Designing a minibinder against an HTH MerR-type domain

The starting design is a 77-residue minibinder that sits against a mostly helical patch of its target, an HTH MerR-type domain-containing protein. All structures and binding outcomes here are computer predictions rather than measurements.

Target: MTVLETTEPLTDTTTDPATADGCAGPRRPDRRPDGQDHYTISEVVVFTGLTAHTLRWYERIGLMPHIDRSHTGQRRYRNRDLDWLDLVGKLRLTGMPVADMVRYAELVREGDHTYGERFELLESTRRAVLDRIGELQDTLAVLDRKISFYAEADQDAGLVRDVRQMERVR

Starting design: MPEIKLKDLLKGSITLEQFEEYARLVAEALGYDEVSLPVGKEDGKPYVIVEAVKNGVTTEMKLTPEEFKKWIKENLQ

Predicted complex (target, then binder):
Amino acid sequence: MTVLETTEPLTDTTTDPATADGCAGPRRPDRRPDGQDHYTISEVVVFTGLTAHTLRWYERIGLMPHIDRSHTGQRRYRNRDLDWLDLVGKLRLTGMPVADMVRYAELVREGDHTYGERFELLESTRRAVLDRIGELQDTLAVLDRKISFYAEADQDAGLVRDVRQMERVR
Amino acid sequence: MPEIKLKDLLKGSITLEQFEEYARLVAEALGYDEVSLPVGKEDGKPYVIVEAVKNGVTTEMKLTPEEFKKWIKENLQ
Repeated sequence: MTVLETTEPLTDTTTDPATADGCAGPRRPDRRPDGQDHYTISEVVVFTGLTAHTLRWYERIGLMPHIDRSHTGQRRYRNRDLDWLDLVGKLRLTGMPVADMVRYAELVREGDHTYGERFELLESTRRAVLDRIGELQDTLAVLDRKISFYAEADQDAGLVRDVRQMERVR
Repeated sequence: MPEIKLKDLLKGSITLEQFEEYARLVAEALGYDEVSLPVGKEDGKPYVIVEAVKNGVTTEMKLTPEEFKKWIKENLQ
């Protein structure tokens, strides 16, 4: 997991726990402690914002490594599954092809001997993300030049209007 | 369009959101409650697994791309 997903995101939040909104003020529901973490699919809907239909669908297409079942066959999600779903949400934002996401889940199911392949897959995704960031930064530079041009043109037009207004008053 | 999404579905080059939308559209067009459509390859040949649910009954089939297209056409509502 990246350090950026820890308890202190890089967002510039100056609000501290002293202004708490409820029990320690979490922006999302508190997780149960490891070892006591059993969630129903309905609880996972609350944690993730995904529908129960979508969660079942993710499992059917092979996007989930493994979901425990109770003695009665009910899905029993764990903190690791919530972590996995959070990762899926972030990978979705990267535009990672679904084939790569499913392959990644497959590698996780196969066990620890696949760590090298997981590394290579995520490193490839990282490079693609960096390339897109570079493209967006290039586009932002274009926007900045346009914004500056229009800001200067508007100031110049305003100055011309002010001079004309003074001439009409004379 | 389903035509464009099928070749991209088989490659797995689409996003998860596009895959979800494709599966939803197939389910709607054929009158199923849910359709999942996992894809894979065996010996370099692509396949689609149809997992379709209607009224709590699950149908599961492993289809070639040609069989999948035929299945879609034959079951349009």

The binder's loop residues G12 and I14 form backbone hydrogen bonds with target V98, and G12 also with A99. On the binder's second helix, L16 nestles among target W57, Y58, L63, R92 and M101, while F19, E20 and A23 lean on W57. The binder's first strand runs past target H53, W57, R60 and I61. Binder E17, E34 and E51 form salt bridges with target R92, R56 and R60, respectively.

Each round changes the parent sequence, the best design so far, and is compared with it.

1. Q: What happens when the binder receives L16I and E34S?
A: The pair is predicted to weaken binding. Isoleucine branches closer to the backbone than leucine and may fit the pocket around target Y58 and M101 less well, while serine lacks the charge to pair with target R56. No reliable pose emerges, and either change could be responsible. Neither is kept.

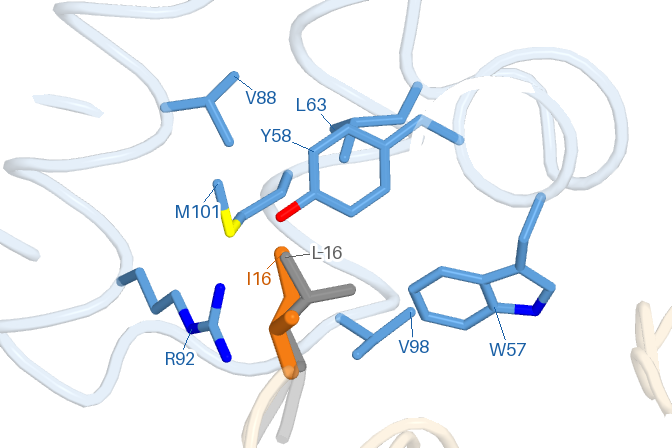
L16I near target W57, Y58 and M101, with the old side chain gray, the new one orange and target residues blue. Dashes in these pictures mark polar contacts in a single prediction; the text counts only contacts that most of the models share.

2. Q: How does the binder fare with G12M and E34N?
A: Predicted binding weakens, and the starting design stays. Methionine adds bulk where the binder's loop meets the backbone of target V98 and A99, and neutral asparagine cannot form the salt bridge to target R56. With the binder's placement uncertain, both explanations are tentative.

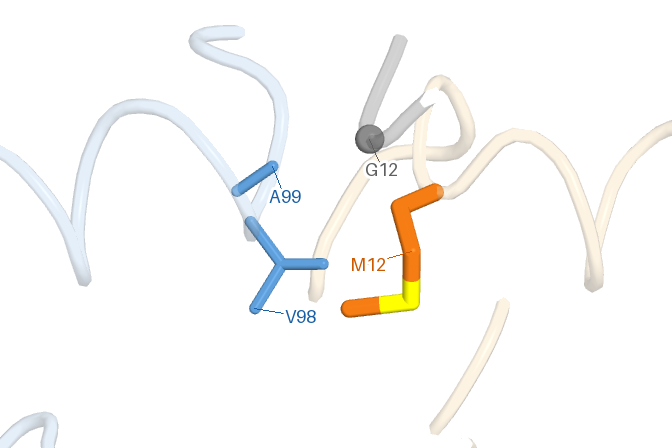
G12M beside target V98 and A99.

3. Q: What do A23P and E51K do?
A: Together they are predicted to weaken binding, and both are dropped. Proline may distort the binder helix where alanine meets target W57, and lysine puts a positive charge where glutamate pairs with target R60. There is no dependable pose to confirm either idea.

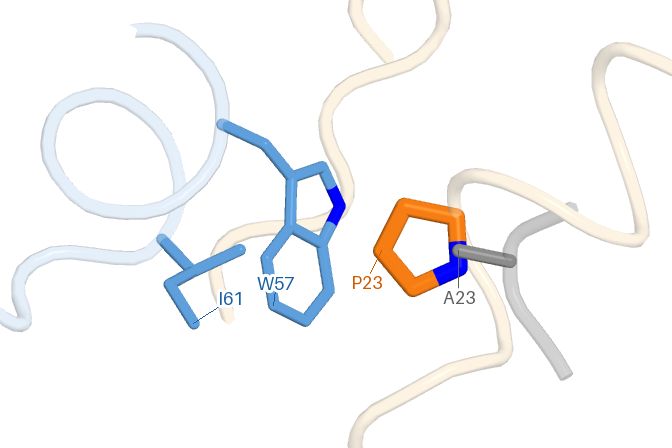
A23P, laid onto the earlier design's pose, near target W57 and I61.

4. Q: What follows from S36W and P38A in the first strand?
A: These changes are predicted to strengthen binding, and both enter the parent sequence. Binder S36 rests against target R60, whereas tryptophan spreads over H53, T54 and W57. Alanine only grazes the target where proline lies against I61. Binder L37 and E51 gain hydrogen bonds to target W57 and H53, respectively, while binder F19, E20 and A23 each give up a contact. The broad aromatic ring may help, or losing proline may let the strand settle, but the effects cannot be separated.

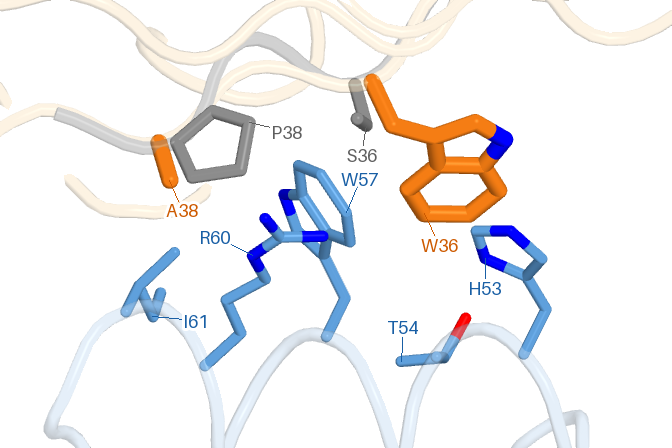
S36W and P38A near target H53, T54, W57, R60 and I61, with the old binder laid onto the new pose.

5. Q: What is the effect of I14F with L37M?
A: Weaker binding is predicted, so neither is retained. In the binder's loop, F14 keeps the backbone bond to target V98, but G12 loses its bonds to V98 and A99. In the strand, M37 loses the backbone bond to target W57. New contacts from binder A38 and I49 apparently do not make up for these losses.

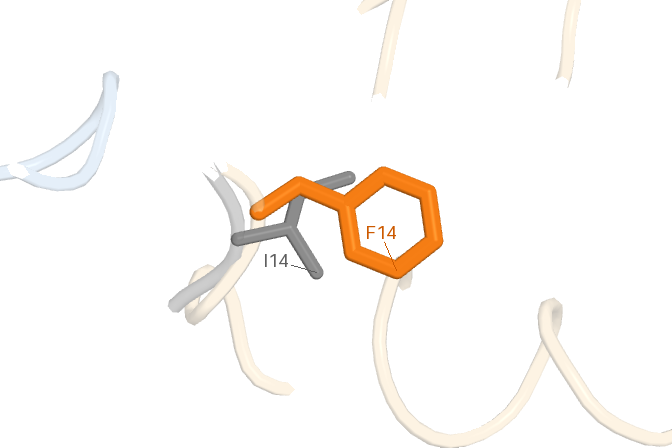
I14F, with no target residue close enough to be drawn.

6. Q: How does L37V do alone?
A: It is predicted to weaken binding and is discarded. The backbone bond to target W57 survives, and binder E20 and W36 even gain hydrogen bonds to target Y58 and H53. The contacts do not explain the result, though leucine may support the binder's own fold better.

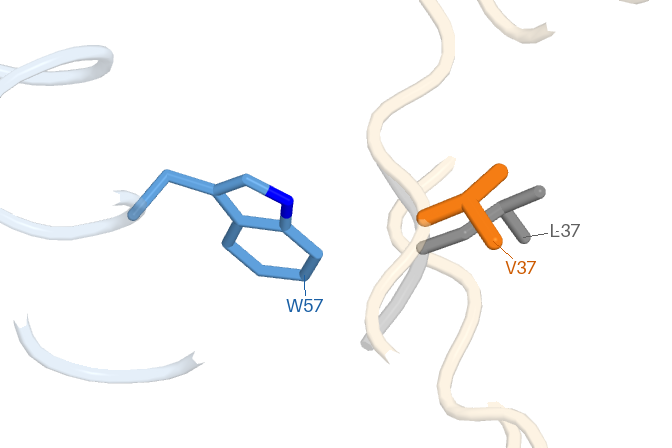
L37V beside target W57.

7. Q: What comes of combining G12V and E51L?
A: Predicted binding weakens sharply, and the parent sequence stands. Valine may restrict the binder loop that bonds to target V98 and A99, and leucine cannot replace glutamate's hydrogen bond to target H53. The model finds no convincing placement, and neither change can be singled out.

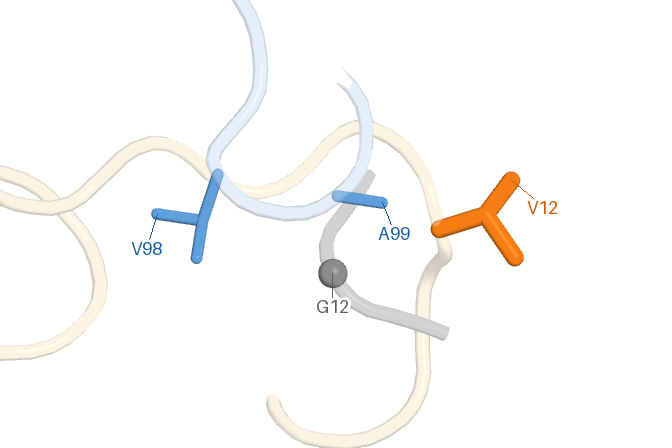
G12V, laid onto the earlier design's pose, near target V98 and A99.

8. Q: What does A23N do in the second helix?
A: It is predicted to strengthen binding greatly and joins the parent sequence. Binder A23 has no steady target contact by now, and asparagine merely brushes target W57. Elsewhere, binder F19 regains target I61, and binder W36 forms a hydrogen bond with target H53. The benefit may be indirect, through better seating of the helix, since the new side chain's own contact explains little.

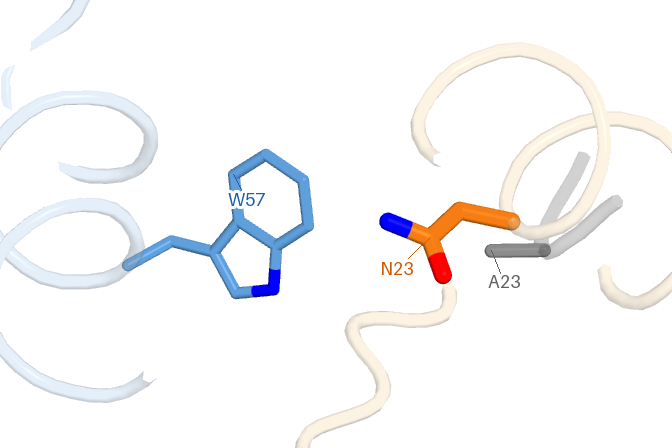
A23N beside target W57.

9. Q: What happens with T15Y and V53Q?
A: The prediction is for weaker binding, and both are set aside. In the binder's loop, tyrosine rests on target G95 just as threonine does. Binder position 53, in the second strand, has no lasting target contact with either residue. The contacts leave the decline unexplained.

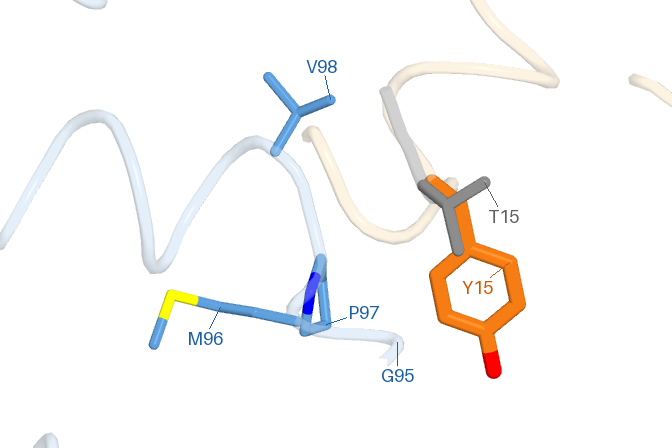
T15Y near target G95, M96, P97 and V98.

10. Q: How do L16E and E20F affect the interface?
A: They are predicted to weaken binding severely and are not kept. Binder E16 forms a hydrogen bond with target Y58 and a salt bridge with R92, but gives up leucine's contacts with W57, L63, V98 and M101. Binder F20 still touches target W57 but loses glutamate's bridge to R92. The binder's F19 and W36 also lose the contacts gained in round 8. Polar bonds seem a poor substitute for filling a greasy pocket.

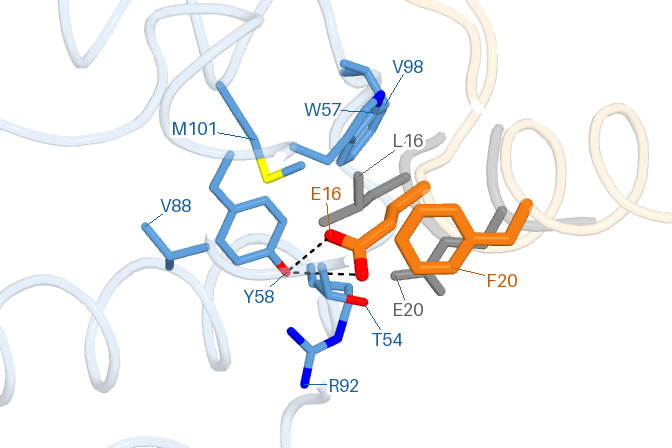
L16E and E20F among target W57, Y58, R92, V98 and M101.

11. Q: What is the result of E20A with E34M?
A: Modelled binding weakens, leaving the parent sequence in place. Binder A20 still meets target W57 but cannot form the salt bridge to R92, which binder E17 takes up instead. Binder position 34 loses its faint touch on target H53. Either missing glutamate could matter.

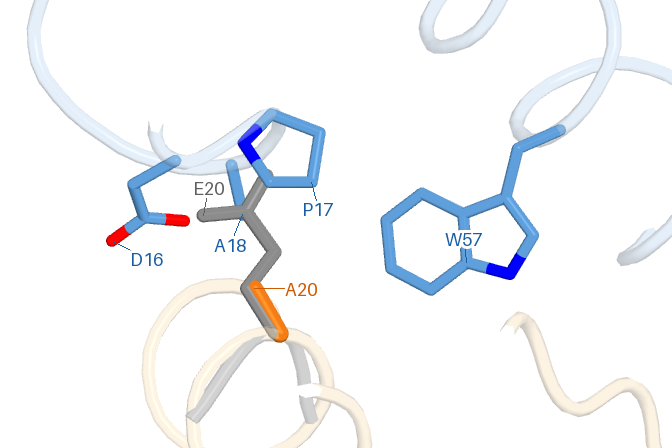
E20A near target D16, P17, A18 and W57, with the old binder laid onto the new pose.

12. Q: What does L37F do?
A: It is predicted to weaken binding markedly and is dropped. The backbone bond to target W57 remains and binder E20 gains a hydrogen bond to target Y58, but binder E51 loses its salt bridge to target R60. As the smaller valine also falls short, leucine's particular shape may help position the binder's strands.

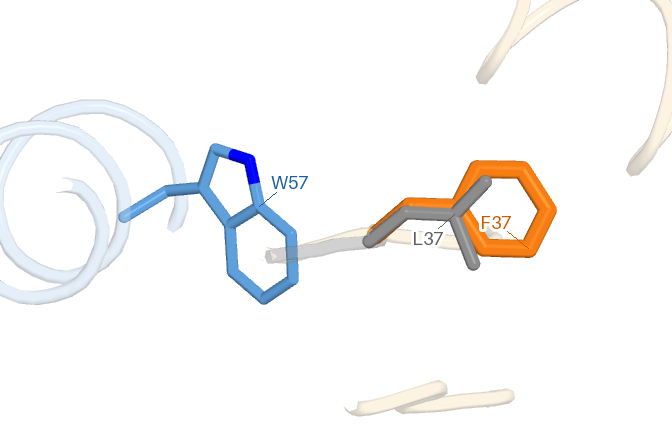
L37F beside target W57.

13. Q: What follows from W36V and A38W?
A: A large loss of binding is predicted, so neither carries forward. Binder V36 still touches target H53 and W57 but loses the contact with T54 and the hydrogen bond to H53. Binder W38 reaches target I61 as well as R60, and binder E20 and E34 add hydrogen bonds. Tryptophan seems better placed at 36, although bulk at 38 could itself be the problem.

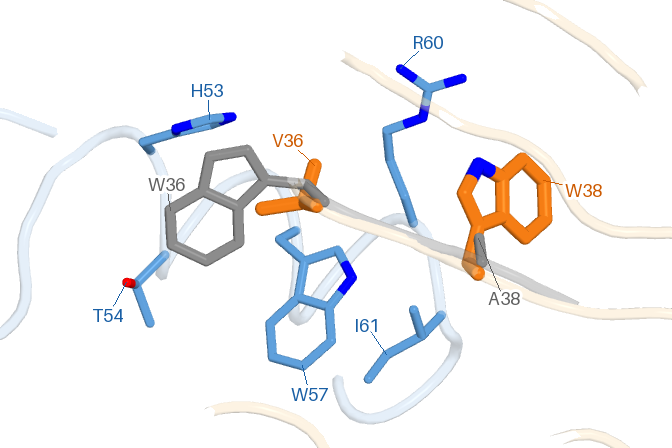
W36V and A38W near target H53, T54, W57, R60 and I61.

14. Q: How does the binder fare with L16R?
A: Predicted binding weakens drastically, and leucine stays. No trustworthy pose is found. Arginine would bring a long, charged side chain into the largely hydrophobic pocket that leucine fills, where target R92 may also repel it.

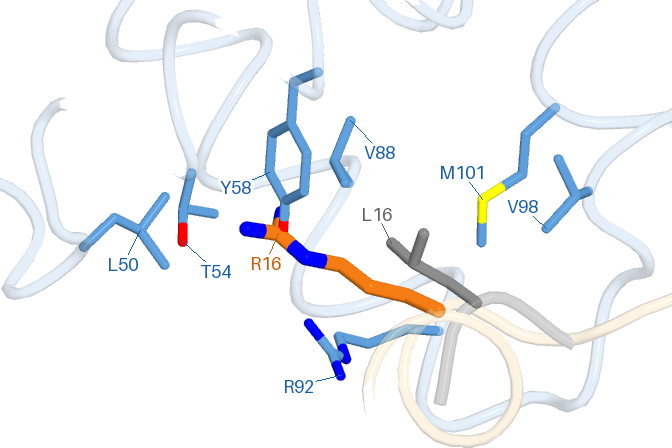
L16R, laid onto the earlier design's pose, among target Y58, V88, R92, V98 and M101.

15. Q: What is the effect of T15I?
A: This change is predicted to weaken binding and is not retained. Both side chains lie against target G95, so the contacts offer no explanation. Threonine's hydroxyl may help cap the start of the binder's second helix, a role that suits neither isoleucine nor tyrosine.

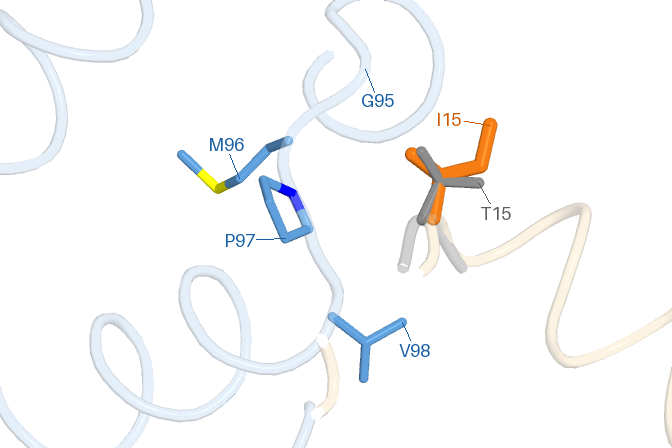
T15I near target G95, M96, P97 and V98.

16. Q: What does L16E do by itself?
A: It is predicted to weaken binding greatly and is discarded, with no well-defined pose. The change therefore needs no help from E20F to cause a large decline. Both charges fare poorly at binder position 16, suggesting that the pocket needs hydrophobic filling despite the nearby target R92.

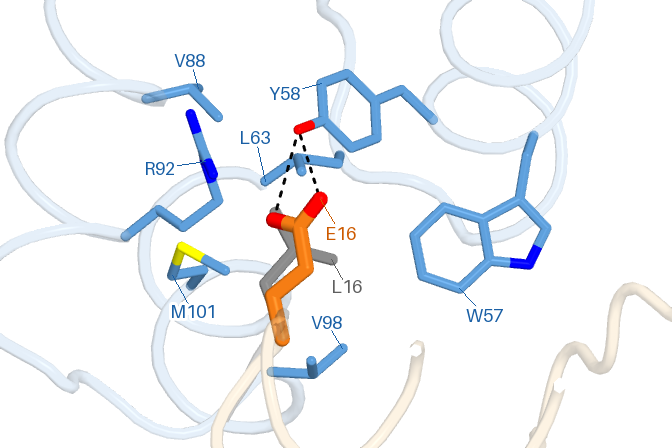
L16E among target W57, Y58, L63, R92, V98 and M101.

The best design overall comes from round 8 and carries A23N, S36W and P38A. It is predicted to bind far more strongly than the starting design, with a confidently modelled interface.

Final design: MPEIKLKDLLKGSITLEQFEEYNRLVAEALGYDEVWLAVGKEDGKPYVIVEAVKNGVTTEMKLTPEEFKKWIKENLQ

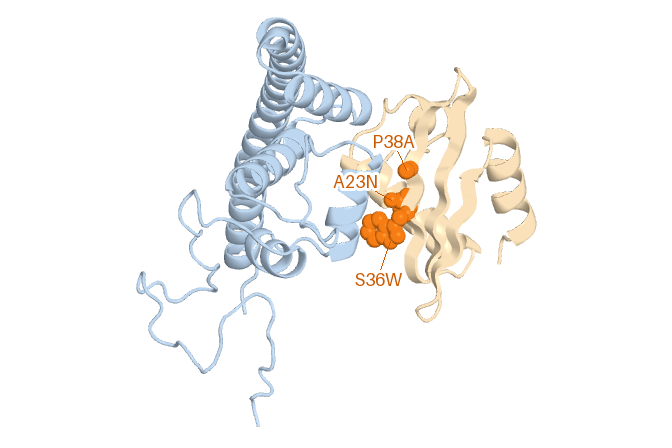
The whole final complex, with the target pale blue, the binder pale orange and side chains that differ from the start as orange spheres.

The predictions favor a binder that fills the pocket of target W57, Y58, L63, R92, V98 and M101 with leucine at 16, alongside an aromatic F19 against target W57, I61 and V98. They favor binder W36 across target H53, T54 and W57, combined with a small A38. Binder L37 and N23 are also preferred, seemingly for indirect reasons.

Around this core, the preferred binder keeps G12 and I14 for backbone bonds to the target's V98 and A99 stretch, and T15 against target G95. Its acidic side chains meet target arginines, E20 with R92 and both E51 and E60 with R60.

The predictions argue most clearly against a charge at binder position 16, phenylalanine or valine at 37, and isoleucine at 15. Replacing binder G12, E20, W36 or E51, or putting proline at 23, also looks unfavorable, although those changes are tested only in pairs.